# Substitutions in a minibinder against a Comamonas head decoration protein

Target, head decoration protein from Comamonas: MADQLYPKGKEKILRAQVNFDNDTIKAVLVSSDYAFAGAHEFLTHLGAAVVGEAVALANKSSVNGAFGADDPLFLALPAGQTAKAMVVYKDTGVAGTSALLGYFDNITGFPAVTNGGDLLVRISTGPYRLFSL

Starting binder, 80 residues: DDFDEYEYRDGDVSVLSRDADSRRDRRRFRRRLRRFQRRNPRRLVVIPRATPARIREDVREARRAPRPRQIVFLDDRPVQ

Here is the predicted structure of the unmutated complex.
Amino acid sequence: MADQLYPKGKEKILRAQVNFDNDTIKAVLVSSDYAFAGAHEFLTHLGAAVVGEAVALANKSSVNGAFGADDPLFLALPAGQTAKAMVVYKDTGVAGTSALLGYFDNITGFPAVTNGGDLLVRISTGPYRLFSL
Amino acid sequence: DDFDEYEYRDGDVSVLSRDADSRRDRRRFRRRLRRFQRRNPRRLVVIPRATPARIREDVREARRAPRPRQIVFLDDRPVQ
């Protein structure tokens, strides 16, 4: 499966409704209870499949069409769950208006069984970074 | 192709790594990784595309972390 941007997220980007520099962009881990769907639009679509707390992406950059950030560190993940994918979204503070942007399941090391410890997702330092438009 | 897969154990730290460019063993490595992750709960480091020197650096950092740490990699690929 290739990593994907959500079609509804692309729509919002094209309409200038997401400012990657100024908006809060978060990453969150999801279990296999969630499956990507092209109609998914808001954070509420992840349902109960969220694993642990979301992490706000820091030191964001947008260079040559590639969006990058510092590697997110997911702290103290509840033991005995499985992180299957990472979802990136714009956080408005309200799940029903927080727009889904990207779905990343092609991560070497996923699925990862959680153990009460931390999980670091290293973002590529190559030209595509987290994602490229 | 000098190190297709690398496994290292020292105390509570376990490392499993492979050369990401080796396509022959990708499915076998994923199965090995799943079993490895289940059996090594403390400080687990998964380091694709890493030299032994980089592995040592990541292990050193993981030992200093306040909690056990897993490291996974988002590959440099186009997104659809």

All structures and binding outcomes here are computed predictions, and none comes from an experiment.

## V79A

V79A makes predicted binding about the same. In the binder's C-terminal loop, Val79 rests against target Asp3, Gln4, Leu5 and Phe131. The smaller alanine reaches only Leu5, so the other contacts appear dispensable here. The starting design remains the incumbent.

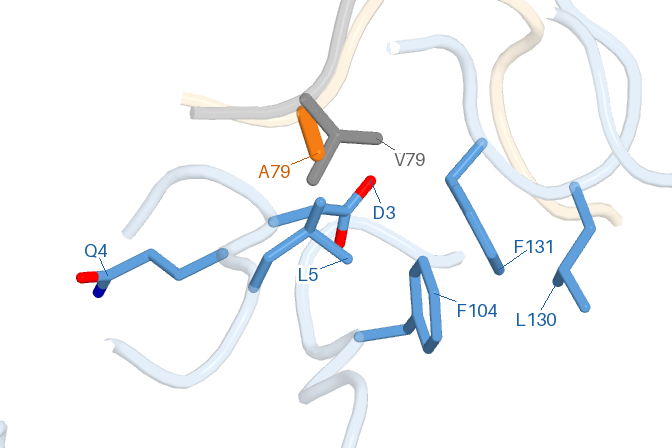
V79A near target Asp3, Gln4, Leu5 and Phe131, with the old side chain gray, the new one orange and target residues blue. Throughout, dashed lines are the polar contacts of just the one model drawn; the discussion ignores those that don't recur across predictions.

## V79L

The modelled interface after V79L is plausibly as stable as before. Leucine meets the same target residues as valine, which suggests that the site accepts extra bulk without rewarding it. Val79 stays.

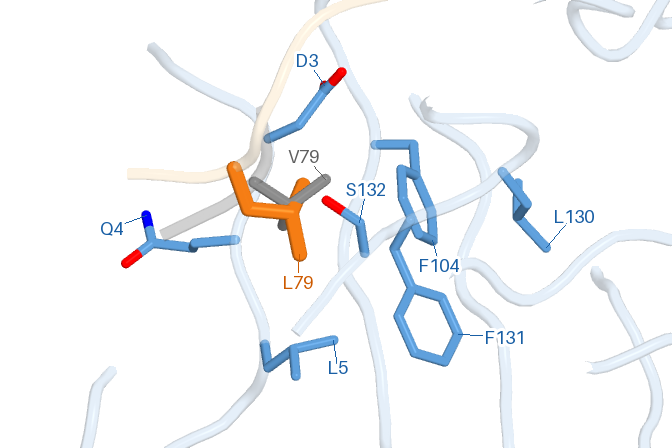
V79L beside target Gln4, Leu5 and Phe131.

## R67V

For the binder carrying R67V, predicted association is disfavored relative to the incumbent. The binder's loop residue Arg67 touches target Ala76 and forms a salt bridge with target Asp118. Valine cannot pair with that charge, a possible cause, although the mutant's placement is too uncertain to assign contacts. Arg67 stays.

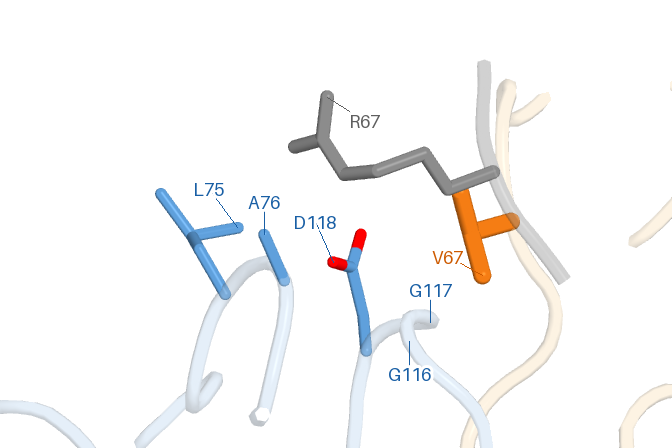
R67V, overlaid on the earlier design's pose, near target Ala76 and Asp118.

## R67K, I71A, R77N and V79N

These substitutions make predicted binding much weaker. Lysine keeps the charge that faced target Asp118, while alanine shortens Ile71, a residue of binder strand 4 lying against target Leu120 and Arg122. Asparagines replace the peripheral Arg77 and the hydrophobic Val79. No reliable binding arrangement emerges, the loss cannot be apportioned, and the incumbent stands.

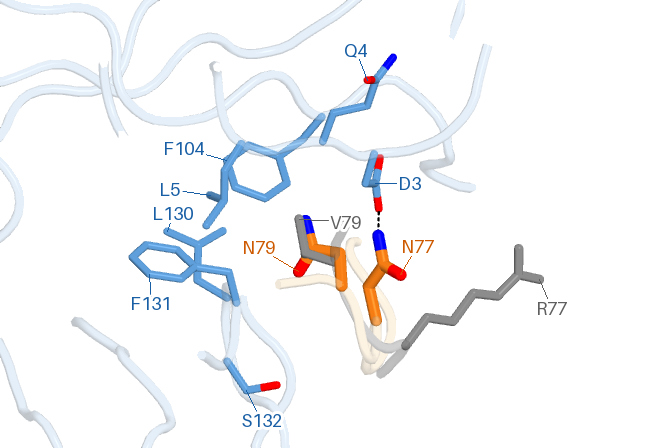
The V79N and R77N mutant, with target Asp3, Leu5 and Phe131.

## Q70Y

The modelled interface after Q70Y is plausibly far more stable. On binder strand 4, tyrosine preserves the main-chain hydrogen bonds to target Asp118 and Leu120 and the contact with Leu119, but gives up glutamine's bond to the target's Val113 backbone.

Gln37, in binder helix 1, now bonds to that backbone and nestles against target Ala112 and Val113, releasing Gly109. Binder Arg67 leaves target Ala76, and binder Asp76 loses its bond to target Arg129. The gain may come from an aromatic ring covering the hydrophobic Leu119 while Gln37 takes over the polar role. This mutant becomes the incumbent.

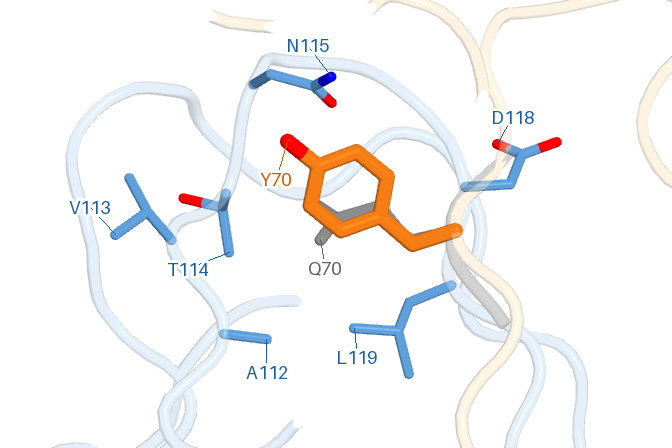
Q70Y among target Val113, Asn115, Asp118 and Leu119.

## V72I

With V72I, predicted association is strongly disfavored relative to the incumbent. Val72 of binder strand 4 sits among target Ile107, Gly109, Phe110, Leu119 and Val121, with main-chain bonds to Leu120 and Arg122. Isoleucine keeps all of these, but binder Tyr70 loses target Leu119 and binder Asp75 loses its backbone bond to target Asn106. The added carbon may crowd a snug pocket and displace neighbors. Val72 stays.

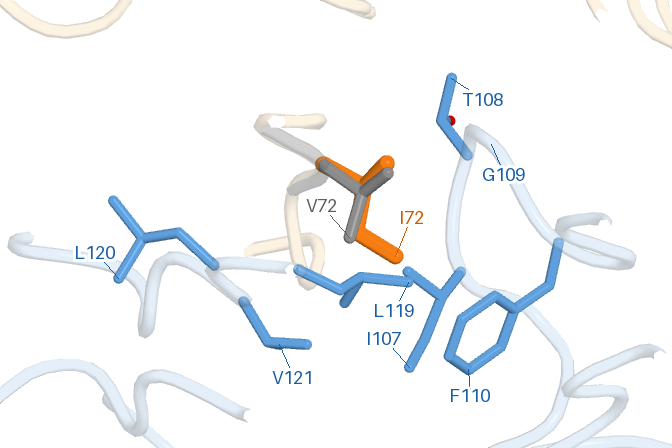
V72I among target Ile107, Phe110, Leu119 and Val121.

## Q37V

Q37V makes predicted binding much weaker. The amide of binder Gln37 hydrogen-bonds to the target backbone at Pro111 and Val113. Valine still touches Val113, but cannot make those bonds and no longer reaches Ala112. Binder Asp76 regains its bond to target Arg129, apparently too little compensation for losing a long, polar side chain here. Gln37 stays.

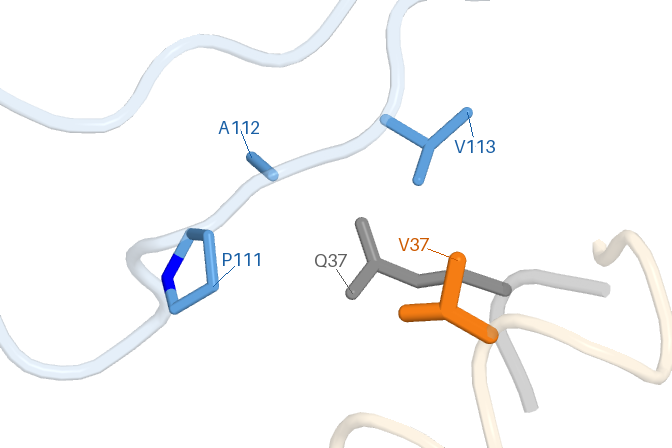
Q37V facing target Pro111, Ala112 and Val113.

## V46T

The modelled interface after V46T is plausibly far less stable. Val46, in a binder loop, leans on target Thr108 and Gly109, whereas threonine holds no lasting contact. Binder Gln37 and Asp75 also lose bonds to target Pro111 and Asn106, though binder Arg67 and Asp76 recover earlier contacts. Since threonine resembles valine in shape, exchanging a methyl for a hydroxyl probably spoils a nonpolar contact. Val46 stays.

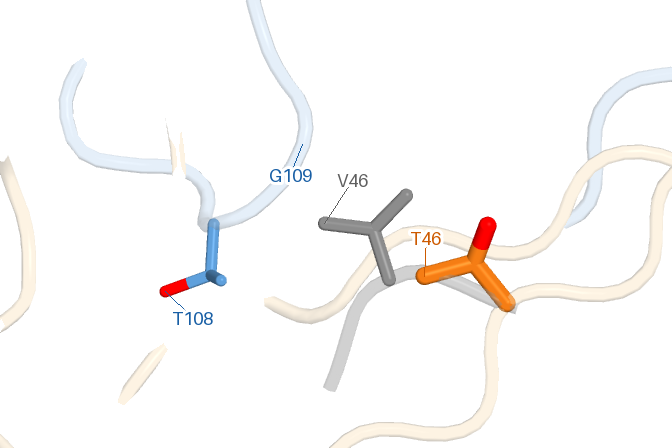
V46T beside target Thr108 and Gly109.

## V46N, I47V, R69E and P78A

For the binder carrying this set, predicted association is strongly disfavored. The substitutions make position 46 polar, shorten the marginal Ile47, reverse the charge of Arg69 beside target Leu73, and remove the Pro78 ring from target Tyr128. The mutant cannot be placed reliably. The result agrees with V46T without isolating that position, and the incumbent stands.

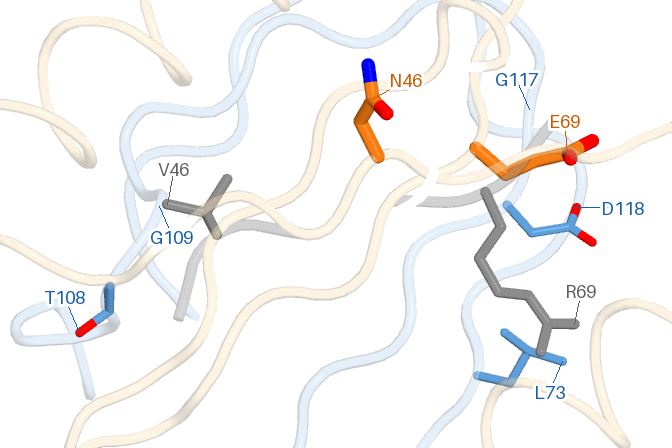
R69E and V46N, with target Leu73, Thr108, Gly109 and Asp118.

## V72L

V72L makes predicted binding much weaker. Leucine keeps the main-chain bonds but loses target Ile107 and Val121. Binder Gln37 gives up target Ala112 and its Val113 bond, and binder Asp75 its Asn106 backbone bond, while binder Tyr70 picks up target Asn115. Both larger side chains tried here fare badly, suggesting a pocket sized for valine, which stays.

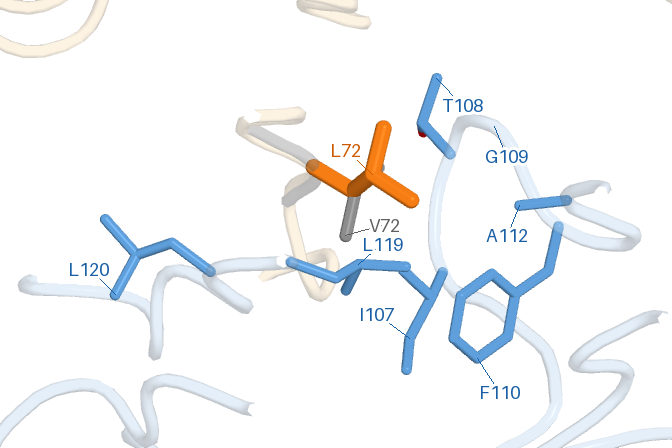
V72L among target Ile107, Gly109, Phe110 and Leu119.

## F73A, D75L, D76S and R77M

The modelled interface after these substitutions is plausibly far less stable. On the binder, Ala73 loses the contact with target Arg122, and Leu75 cannot hydrogen-bond to target Thr108. Ser76 trades bonds to target Ser124 and Tyr128 for one to the Arg129 backbone, and Met77 makes no lasting contact. Binder Gln37 also slips off target Ala112 and Val113. Any of these could contribute, and the incumbent stands.

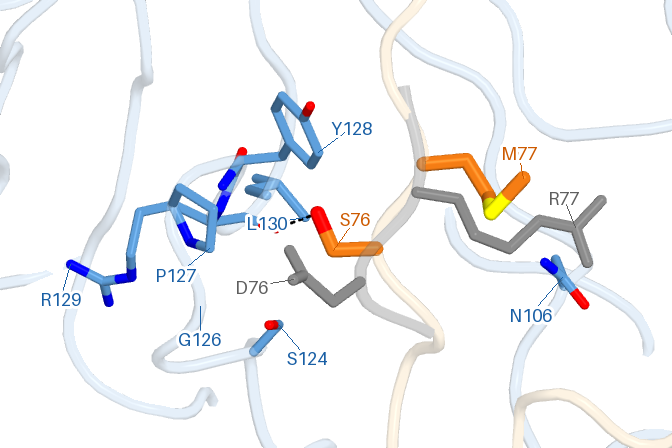
The D76S and R77M mutant, with target Asn106, Ser124, Tyr128 and Arg129.

## F73L

With F73L, predicted association is strongly disfavored relative to the incumbent. Like phenylalanine, leucine at this strand 4 position touches target Arg122 and makes a main-chain bond to Thr108. Farther away, binder Gln37 loses its bonds to target Pro111 and Val113, while binder Arg54, Arg67 and Tyr70 gain contacts. A flat ring may suit arginine better, perhaps through cation–π attraction, though the local contacts do not show why. Phe73 stays.

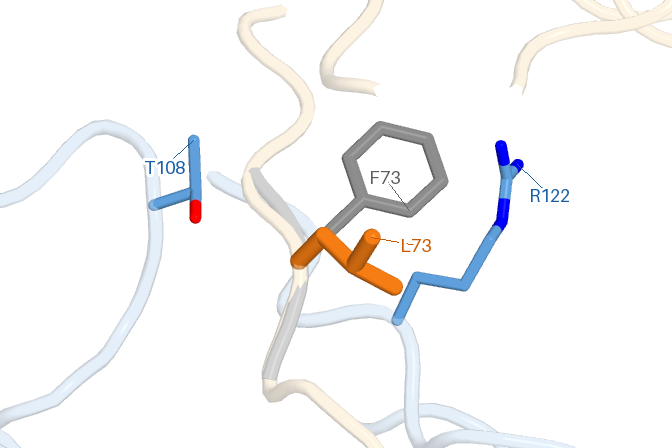
F73L beside target Thr108 and Arg122.

## N40T, R42S, I71E and D76Y

This combination makes predicted binding much weaker. Binder Asn40 and Arg42 only graze target Asn115. I71E puts a charge where isoleucine met target Leu120, and D76Y puts a bulky ring where aspartate bonded to target Ser124 and Tyr128. These last two are plausible causes, but neither is isolated and the mutant's position is uncertain. The incumbent stands.

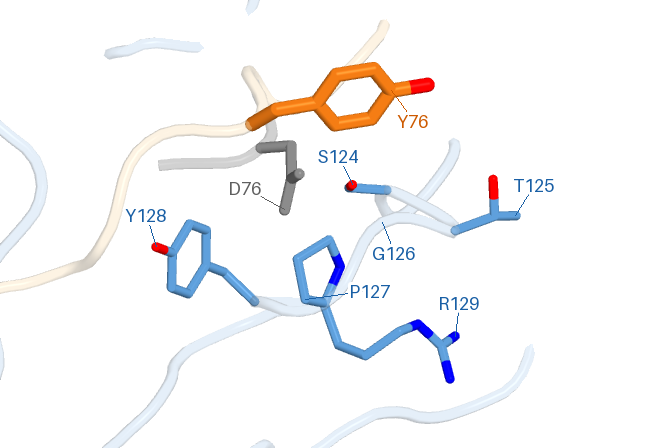
D76Y near target Ser124, Gly126 and Tyr128.

## L74Y

The modelled interface after L74Y is plausibly less stable. Leu74 of binder strand 4 fits against target Phe104, Ile107 and Leu130. Tyrosine retains these and adds bonds to the target backbone at Ser124 and Leu130, and binder Arg77 gains a salt bridge with target Asp3. However, binder Val72 loses target Leu119, and binder Asp75 loses its bonds to target Asn106 and Thr108. The larger ring may fit only at its neighbors' expense. Leu74 stays.

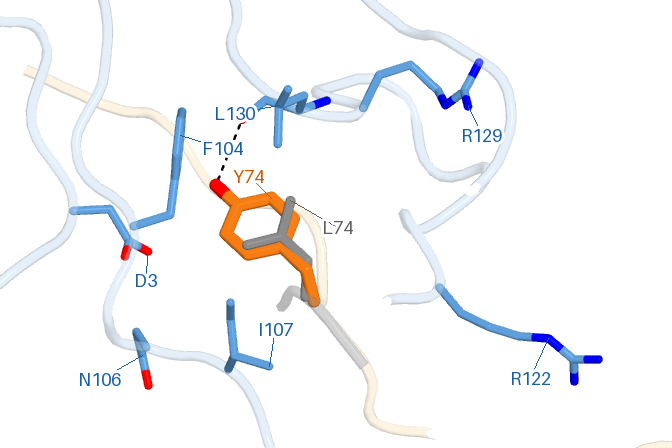
L74Y among target Phe104, Ile107 and Leu130.

## R18Y, R54M, F73L and V79L

For the binder carrying this set, predicted association is strongly disfavored. Binder Tyr18 keeps a hydrogen bond to target Thr108 and rests against it, Met54 removes a positive charge near target Arg122, and Leu79 misses target Phe104. Binder Gln37 again loses its bonds, as with F73L alone. That substitution could account for the drop, and the others do not rescue it. The incumbent stands.

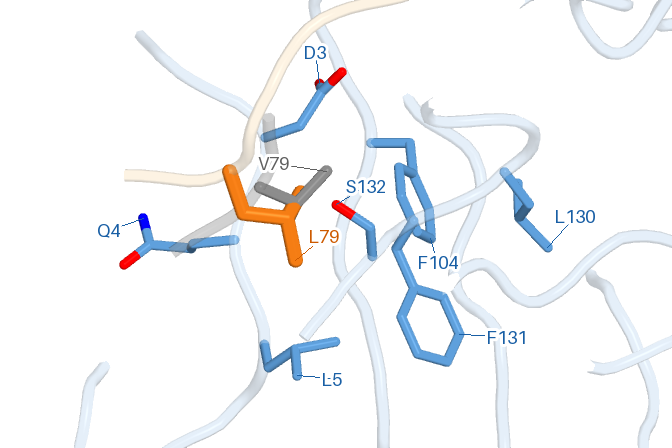
V79L near target Gln4, Leu5, Phe104 and Phe131.

## D2L, F3Y, I47P and F73Y

These substitutions make predicted binding stronger. Binder positions 2 and 3 have no lasting target contact before or after, and Pro47 only brushes target Thr108, as isoleucine did. Tyr73 keeps an aromatic ring against target Arg122 and the main-chain bond to Thr108. Binder Asp75 loses its backbone bond to target Asn106, so that bond seems dispensable. The contacts do not explain the gain, and no single substitution can be credited. All four carry forward in the new incumbent.

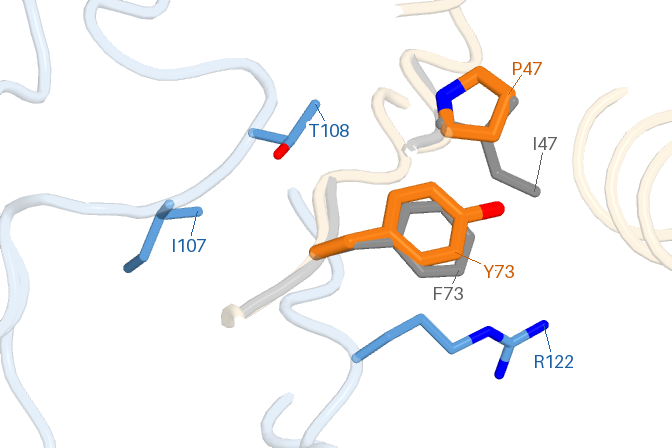
F73Y and I47P, with target Ile107, Thr108 and Arg122.

## D58Y, Y70R, Y73V and L74Y

The modelled interface after this combination is plausibly far less stable. In binder helix 2, Tyr58 replaces a salt bridge to target Arg122 with a hydrogen bond and packing. Binder Arg70 bonds to the target's Val113 backbone but leaves Leu119, Val73 touches target Arg122 without a ring, and Tyr74 repeats a substitution unfavorable on its own. Binder Arg18 and Arg30 also lose target Thr108 and Pro111. The causes cannot be separated, and the incumbent stands.

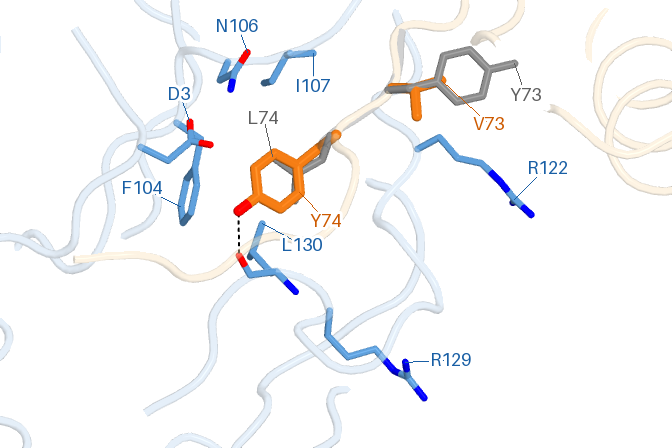
L74Y and Y73V, with target Phe104, Ile107, Arg122 and Leu130.

## Q37A, Y70V, L74F and V79A

With these substitutions, predicted association is strongly disfavored relative to the incumbent. Binder Phe74 reaches farther, adding target Met86, Val121 and Ile123. However, Ala37 cannot bond to the target backbone, Val70 misses target Leu119, and Ala79 leaves the patch around target Leu5. Broader contact in one pocket apparently does not offset the losses, though no substitution is isolated. The incumbent stands.

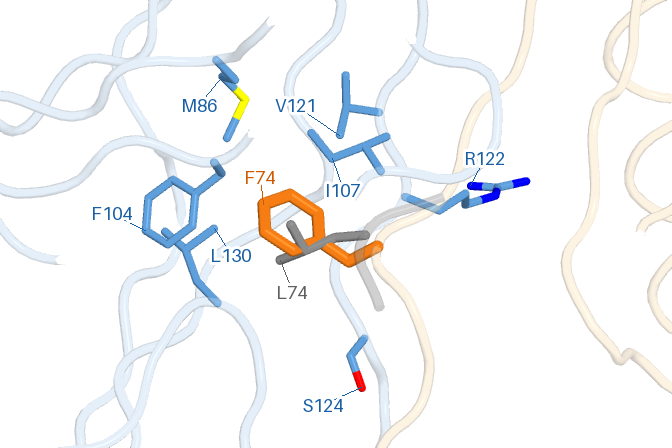
L74F among target Met86, Phe104, Ile107, Val121 and Leu130.

## P48A, R54W, Y70W and P78N

This set makes predicted binding much weaker. Binder Trp70 keeps target Leu119 and spreads over Val113, Thr114 and Asn115, while binder Asn78 still touches target Tyr128. Binder Ala48 and Arg18 lose their contact and hydrogen bond, respectively, with target Thr108, and Trp54 makes no lasting contact. A looser hold on Thr108 may matter, as may replacing two rigid prolines, but the contacts do not settle it. The incumbent stands.

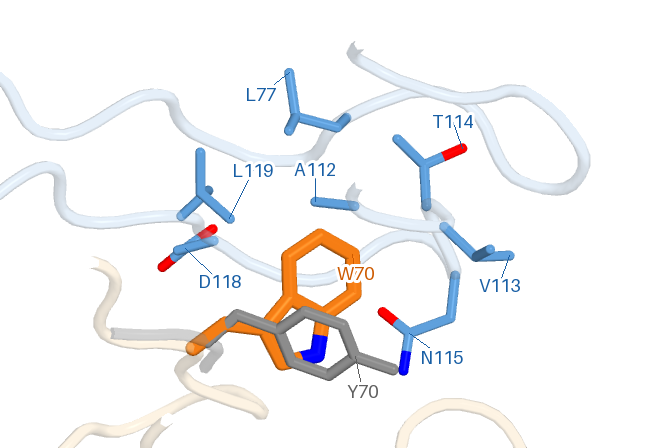
Y70W near target Val113, Thr114, Asn115 and Leu119.

## The resulting design

The best design carries Q70Y together with D2L, F3Y, I47P and F73Y. It is predicted to bind far better than the starting binder, and its interface is modelled with confidence.

Final binder: DLYDEYEYRDGDVSVLSRDADSRRDRRRFRRRLRRFQRRNPRRLVVPPRATPARIREDVREARRAPRPRYIVYLDDRPVQ

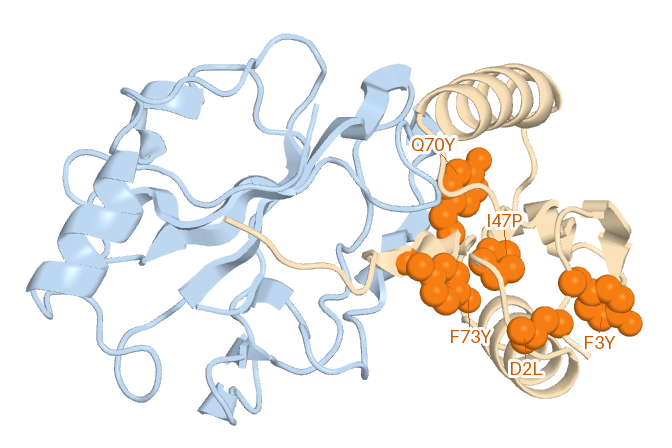
The final complex, with the target pale blue, the binder pale orange and side chains that differ from the start as orange spheres.

## What the target wants from a binder

The predictions favor a binder strand that pairs, backbone to backbone, with the target from Asp118 to Arg122. Along it, they favor tyrosine at binder position 70 over target Leu119, valine at 72 in the pocket by target Ile107 and Phe110, an aromatic ring at 73 against target Arg122, and leucine at 74 against target Phe104 and Leu130.

Around this strand, the predictions favor binder Gln37 bonding to the target backbone at Pro111 and Val113, nonpolar Val46 against target Thr108 and Gly109, and Arg67 pairing with target Asp118. The final model also has binder Asp58 and Glu61 pairing with target Arg122, binder Ile71 against target Leu120, and binder Asp76 bonding to target Ser124 and Tyr128, although none of these is tested alone. Binder position 79 tolerates alanine or leucine in the starting design.

The changes to avoid, according to the predictions, are enlarging binder position 72, putting tyrosine at 74, making 46 polar, and removing the amide at 37, the charge at 67 or the ring at 73. Added contacts at one position are a poor guide, since several mutants gain them while losing others nearby and are predicted to bind more weakly.